The target was ADP-ribose pyrophosphatase, an enzyme that hydrolyzes ADP-ribose. Its site comprised strands, loops and a short stretch of helix, with a mix of nonpolar and charged side chains.

Target sequence: MTLRIKPRAASSAIVRNGDRLLLVRRINPPSKDMFAFPGGRAEEGETPDETALRELHEETGIIARRPQLFATYDLPTRDAKGVLTSHYFLSVFTVETDADPLVTVGDDAADAGWYTLAEIRLLPAPESVVECAERLLA

Starting nanobody (VHH) sequence: QVQLVQSGGGLVQAGGSLRLSCAASVRNFSYYVMGWYRQAPGKQRELVADILNETHTNYADSGKGRFTISRDNAKNTVYLQMNRLKPEDTAVYYCHAANLFIDLPSAWGQGTQVTVSS

Backbone model:
């Protein structure tokens, strides 16, 4: 049995409105001006779904409900010697909102918007975001 | 898991060129924003360049026009081509990987010294 750093929890939220998904643009390095789903690290005592809803609200002002687990990612990080230095477990949820939810961009995002699949393919977004969009909108 | 192993670097005369390489031990390399940072003695680590893909890159002003970041997803490798090097480019250069689903702590390479003599 090998002792391991316990995974730290993180969550993100995918909001769909019709043929569009909500993305936020990052304002600070690393990855300045690149697009991703809203999300962040869990606070003490939060469940993954609570984290997704809280981060969505903090970043975009949206109050959502009925989070449904869409994907998980196991994210260990090791130094050059192979020693585990951090470990995150990411839970990605789809969520439900009222029609046409109002977006209010939070302090740590430069912009937020609704994008169709065709638009997402052209945005500076990681391939993982594009793949999620394809699964949901194609 | 993300593990970053750097190569390249060394001593070069002003006006010369170096190419830094960083190989990533990850399954979905294309999901990561790869980057290069540097830290000169007594200074804070600063961004040099980062890359999502061939059409979406960012460069710090200090190396703009002289440095080119590129990536080869088939080899899980990111490169920094540094041309027309100046003594002020002397620093330890670090490779960096970030996953953009959320703002997670990133992985760093071990660092490589670049020394530019006048």
């Amino acid at each position: 049995m090998t002792l391991r750093i316990k995974p730290r929890a993180a969550s993100s939220a995918i909001v769909r409105n019709g043929d569009r998904l909500l993305l936020v643009r990052r304002i600070n390095p690393p990855s300045k001006d690149m697009f991703a789903f809203p999300g962040g690290r869990a606070e003490e005592g939060e469940t993954p779904d609570e984290t997704a809803l809280r981060e969505l609200h903090e970043e975009t002002g949206i109050i959502a409900r009925r989070p449904q687990l869409f994907a998980t990612y196991d994210l260990p990080t090791r130094d050059a010697k192979g020693v585990l230095t951090s470990h995150y477990f990411l839970s990605v949820f789809t969520v439900e909102t009222d029609a046409d939810p109002l977006v209010t961009v939070g302090d740590d995002a430069a912009d937020a918007g609704w994008y169709t699949l065709a638009e997402i393919r052209l945005l500076p977004a990681p391939e993982s975001v594009v793949e999620c969009a394809e699964r949901l909108l194609a | 898991q993300v593990q970053l192993v750097q190569s390249g670097g060394g001593l070069v005369q002003a006006g010369g060129s170096l190419r830094l390489s960083c190989a990533a031990s990850v399954r979905n390399f294309s999901y990561y924003v790869m980057g290069w940072y540097r830290q000169a003695p007594g200074k804070q680590r600063e961004l040099v360049a980062d890359i999502l893909n061939e059409t979406h890159t960012n460069y710090a002003d200090s190396g703009k026009g002289r440095f080119t970041i590129s990536r080869d997803n088939a080899k899980n490798t990111v490169y920094l081509q540094m041309n027309r090097l100046k003594p002020e480019d002397t620093a330890v250069y670090y490779c960096h990987a970030a996953n953009l689903f959320i703002d997670l702590p990133s992985a760093w390479g071990q660092g490589t010294q670049v020394t530019v003599s006048s």

All structures and binding outcomes here were computed, not measured. Numbering is sequential along each chain and follows no antibody scheme. Each design was made from and compared with the working design, meaning the best binder up to that point.

The sequence containing I102G, in CDR3, was predicted to bind more loosely than the starting nanobody. Glycine removed a branched hydrophobic side chain and allowed more backbone freedom. Neither binder could be placed reliably on the target, so contacts offered no explanation.

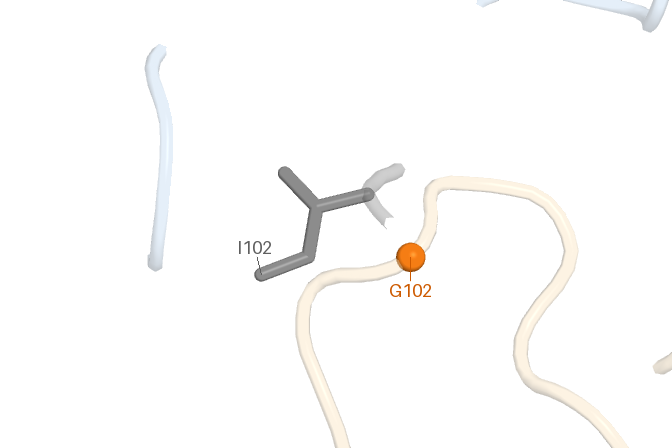
I102G, with the old side chain gray and the new residue orange; target residues, blue in close-ups, were too distant to draw here. These views use one predicted model apiece and draw its polar contacts as dashes; some don't hold up in repeat predictions, and the text doesn't count them.

With I51P/I102Y, predicted affinity decreased. Proline constrained the CDR2 backbone, while tyrosine added an aromatic ring to CDR3. The pose remained uncertain, leaving the cause open, and the starting nanobody stayed the working design.

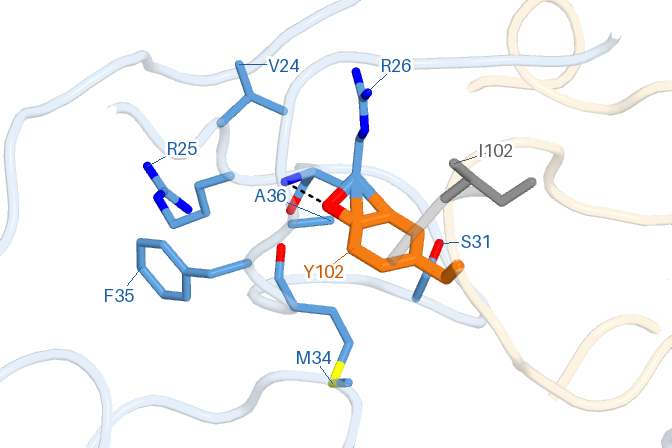
I102Y with target residues V24–R26, S31 and M34–A36.

The computed effect of N99L, in CDR3, was favorable, and the mutation was kept. The binder now had a well-defined pose, with the leucine against target L75. A hydrocarbon side chain probably suited that nonpolar neighbor better than asparagine's amide.

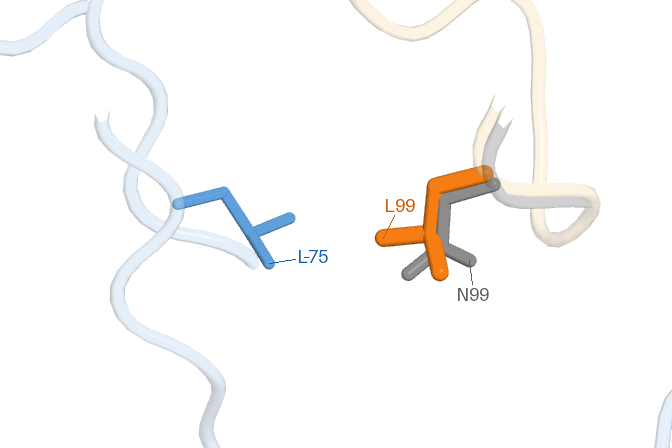
N99L with target L75.

After A98G, predicted binding improved again, and this became the working design. The alanine, at the base of CDR3, had only grazed target S31, and glycine made no lasting contact. Binder F101 also lost its contact with target S128. Contacts thus did not explain the gain, though extra flexibility may have helped the loop settle.

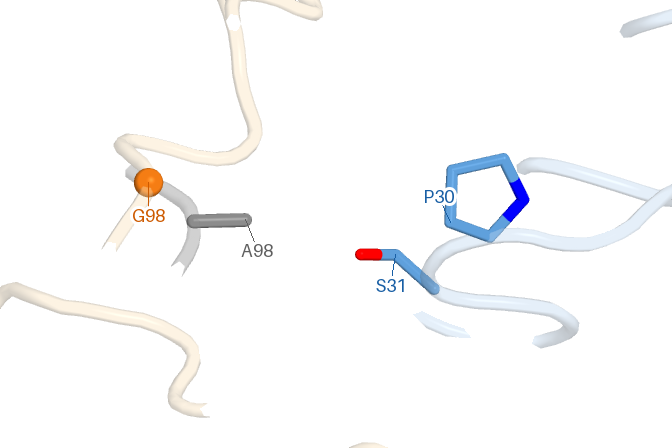
A98G with target P30 and S31.

L100D/I102L sharply lowered predicted affinity and was dropped. In CDR3, L100 had nestled among target R26, S31, M34, F35, A36 and P126, while I102 had touched target A10 and L90. The variant had no reliable pose. Burying aspartate's charge in a largely nonpolar patch was a plausible cause, but the two mutations were not separated.

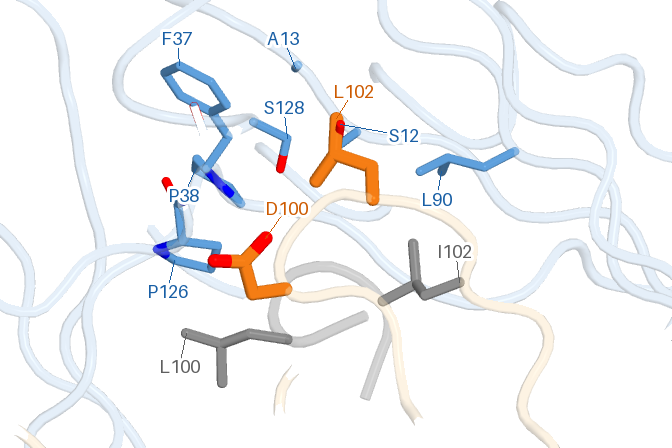
L100D/I102L with target residues including S12, F37, L90 and P126.

According to the prediction, S30N/V33H, in CDR1, likely diminished binding greatly, and it was not kept. Binder S30 had hydrogen-bonded to target E127, and binder V33 had rested on target M34. The pose became uncertain, perhaps because one or both spots lacked room for a larger side chain.

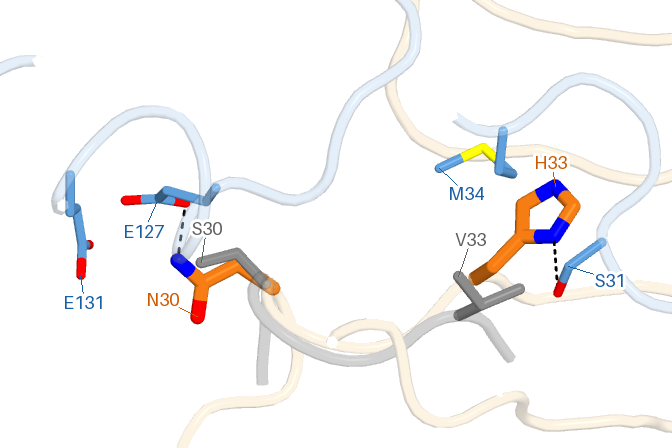
S30N/V33H with target S31, M34, E127 and E131.

The sequence containing L104E/S106A, in CDR3, was predicted to bind more tightly and was carried forward. L104 had lain against target R41 and Y88; glutamate formed salt bridges with target R8 and R41, matching their positive charge. Residue 106 kept its backbone hydrogen bond to target S86, lost the one to T77 and gained packing against Y88. Binder Y31 also picked up target E131. Either mutation could have supplied the gain.

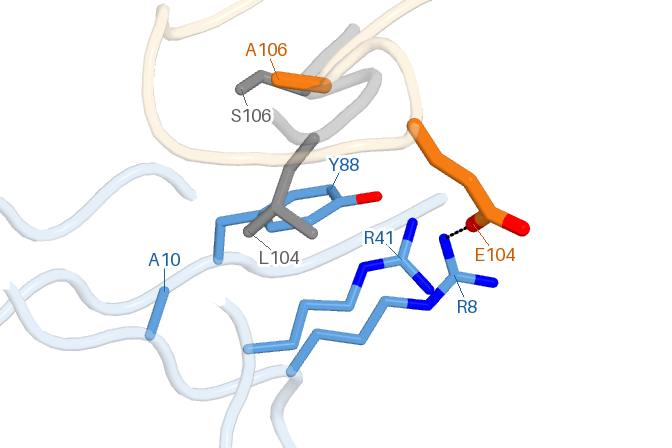
L104E/S106A with target R8, A10, R41 and Y88.

Following I102G in this new background, predicted affinity decreased steeply, so isoleucine stayed. It had leaned on target Y88, and the glycine variant could not be placed with confidence. Lost packing or a slacker CDR3 may have been responsible.

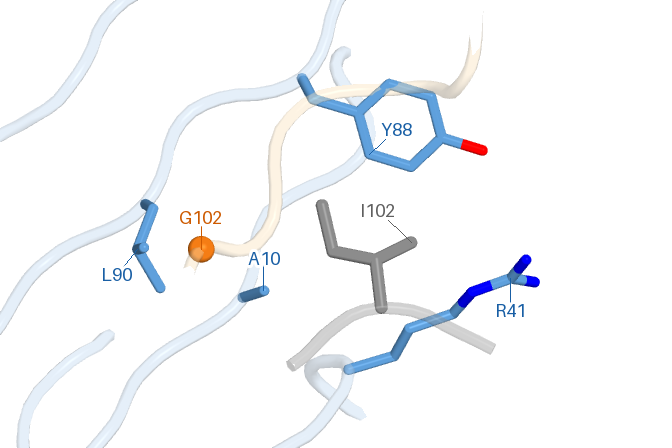
I102G with target A10, R41, Y88 and L90.

The computed effect of F101T/D103W, also in CDR3, was strongly unfavorable, and the pair was discarded. F101 had sat among target S12, A36, L90 and V129, whereas D103 had only brushed target R26. No dependable pose remained. Small, polar threonine probably could not fill the ring's hydrophobic pocket, although it was not tested alone.

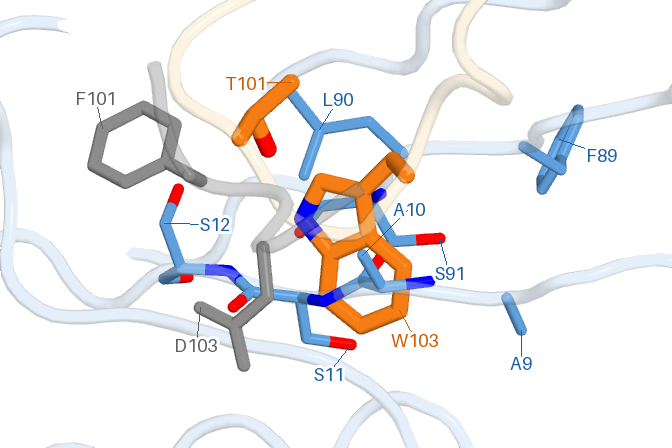
F101T/D103W with target A9–S12 and F89–S91.

After Y31H/L52F, predicted binding deteriorated markedly, leaving the working design unchanged. Y31 in CDR1 had contacted target Y73, E127 and S128 and hydrogen-bonded to E131. L52 in CDR2 had covered target M34 and P124–P126. The variant lacked a clear pose; histidine's shorter reach or phenylalanine's bulk could have spoiled the fit.

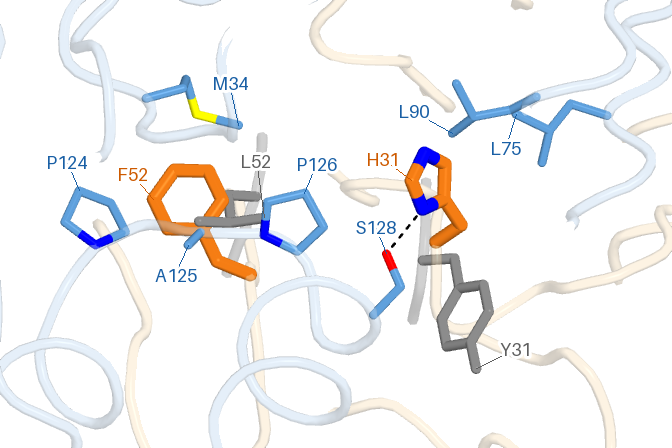
Y31H/L52F with target residues including M34, L75, P124–P126 and S128.

I102G/E104L raised predicted affinity and became the working design. Residue 102 traded packing on target Y88 for a backbone-to-backbone hydrogen bond with target F37. Residue 104 gave up its salt bridges for nonpolar contact with target A10 and L90. Binder N58, F101 and P105 gained contacts with target K32, Y73 and Y88, respectively. Glycine had fared worse twice, once with L104 already present, so its value apparently depended on the wider loop. Here it may have let the backbone approach the target while leucine took over the hydrophobic packing.

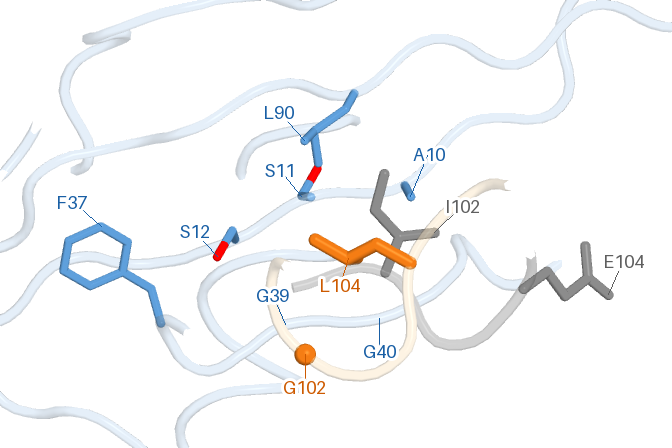
I102G/E104L with target residues including A10, S12, F37 and L90.

As modelled, Y31H/F101Y likely weakened binding a great deal, and it was set aside. Binder Y31 had still been hydrogen-bonded to target E131, and F101 had been enclosed by target S12, F37, Y73, L90, V92, S128, V129 and C132. The variant's placement was uncertain. That mostly nonpolar pocket may have accommodated a hydroxyl poorly, but the histidine could equally have been responsible.

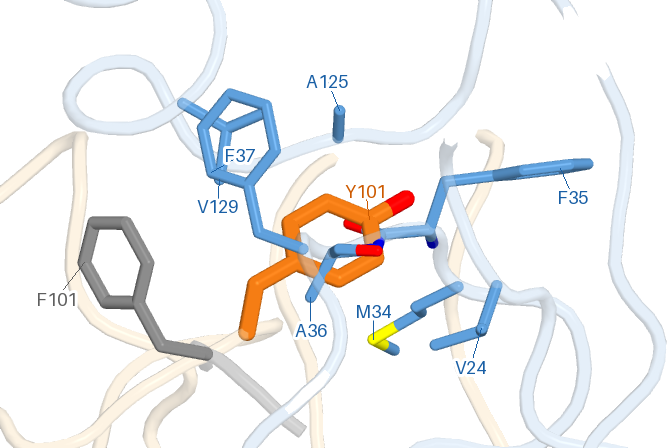
F101Y with target residues including M34–F37, A125 and V129.

The sequence containing L99N/L100M was predicted to bind far more loosely, so both CDR3 leucines stayed. L99 had met target Y73 and L75, and L100 had met target S31, M34, A36 and P126. No clear pose survived. A polar amide, a more flexible methionine, or both probably matched these surfaces less well.

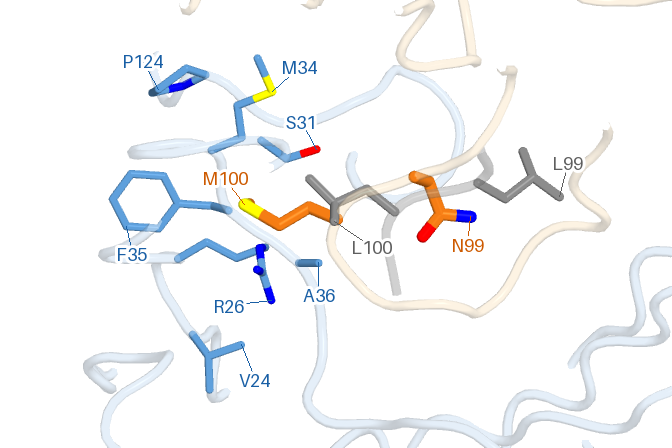
L99N/L100M with target residues including R26, S31, M34 and A36.

With H56N, in CDR2, predicted affinity fell sharply, and histidine was retained. Its ring had rested against target P124, while the asparagine variant had no trustworthy pose. This single mutation suggested that a smaller amide could not replace the packing between two rings.

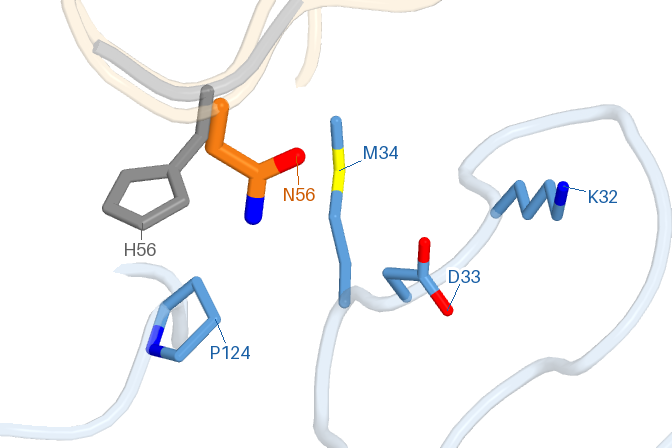
H56N with target K32, D33, M34 and P124.

The computed effect of L52Y/G102R was highly unfavorable, and neither mutation was kept. Binder L52 had fitted against target M34 and P124–P126, and G102 had bonded to the backbone of target F37. The pose became unreliable, possibly because the larger side chains crowded these close contacts.

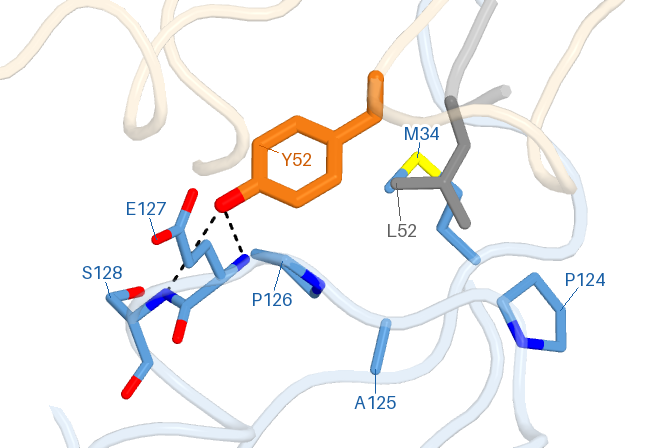
L52Y with target M34 and P124–S128.

After D103W/A106L, in CDR3, predicted binding improved, and both were adopted. D103 had only skimmed target R26 and G39–R41, whereas tryptophan packed against R26 and P30. Leucine turned alanine's marginal contact with target Y88 into packing on L75 and Y88. Binder V5 gained target A80, while binder Y31, L99 and L100 lost target Y73, L75 and S31, respectively. The added nonpolar surface presumably outweighed those losses.

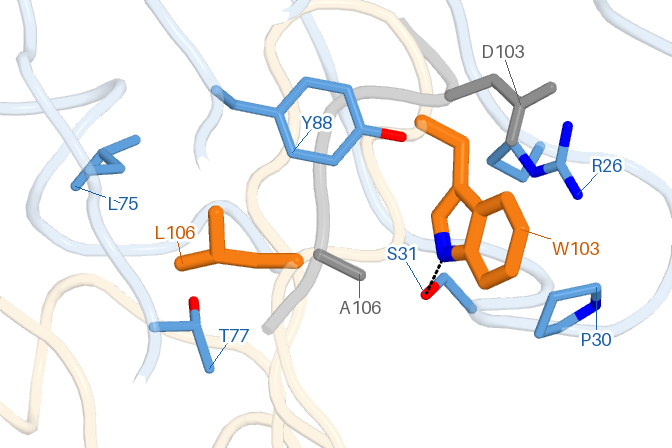
D103W/A106L with target R26, P30, S31, L75, T77 and Y88.

F101R/L106I greatly lowered predicted affinity and was dropped. F101 had occupied the pocket lined by target F37, Y73, L90 and V92, and L106 had spanned target L75 and Y88. The variant could not be placed reliably. Arginine's charge seemed ill suited to that pocket, though isoleucine's different branching may also have mattered.

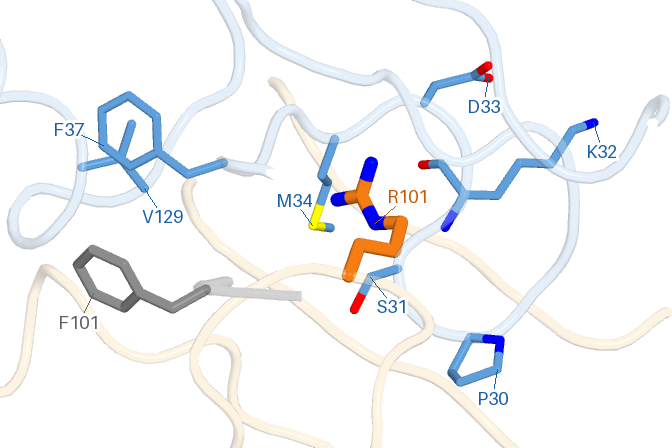
F101R with target P30–M34, F37 and V129.

By the prediction, D50E/I51L, in CDR2, likely diminished binding severely, and it was not adopted. D50 had hydrogen-bonded to the backbone of target S31, while I51 had scarcely reached target M34. Although both changes were conservative, the pose became uncertain. Glutamate's extra length may have disrupted the bond, or leucine may have shifted CDR2.

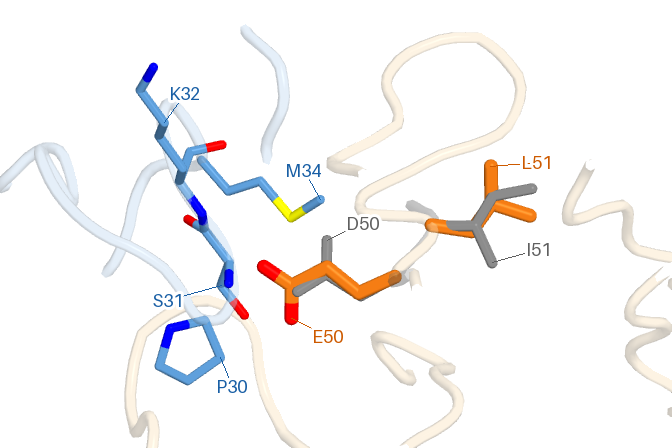
D50E/I51L with target P30, S31, K32 and M34.

The best design overall carried A98G/N99L/I102G/D103W/S106L relative to the start. It was predicted to bind far better than the starting nanobody, with a confidently modelled interface.

Final sequence: QVQLVQSGGGLVQAGGSLRLSCAASVRNFSYYVMGWYRQAPGKQRELVADILNETHTNYADSGKGRFTISRDNAKNTVYLQMNRLKPEDTAVYYCHAGLLFGWLPLAWGQGTQVTVSS

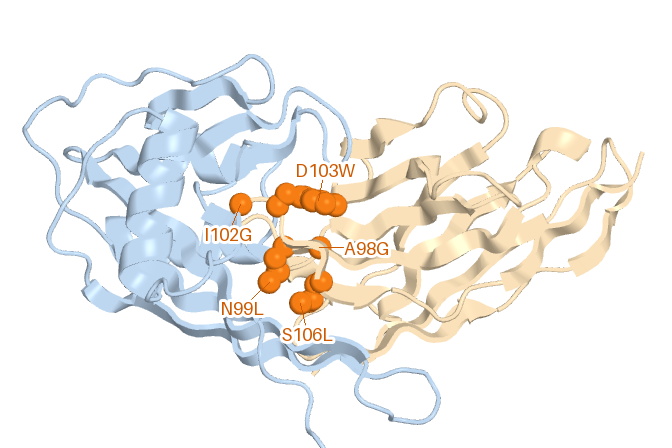
The final complex, with the target pale blue, the binder pale orange and side chains that differ from the start as orange spheres.

The predictions favored a largely hydrophobic CDR3, with F101 in the pocket around target F37, Y73, L90 and V92, and L100 on target M34, A36 and P126. Binder W103 covered target R26 and P30, leucines at 104 and 106 shared target Y88, and leucine was preferred to asparagine at 99. Glycine was favored at 98, but at 102 only in the remodelled loop with L104, where its backbone paired with target F37.

Around this core, the favored binder kept hydrogen-bonding side chains at S30, Y31 and D50, facing target E127, E131 and S31. It also kept compact nonpolar V33 and L52 on target M34, and the H56 ring on target P124. Its N-terminal framework ran along target P76–A80 but was never mutated. The predictions disfavored designs with charged or polar replacements at 99–101, bulkier residues at 30, 33, 50 or 52, or smaller ones at 31 and 56, although most of that evidence came from paired mutations.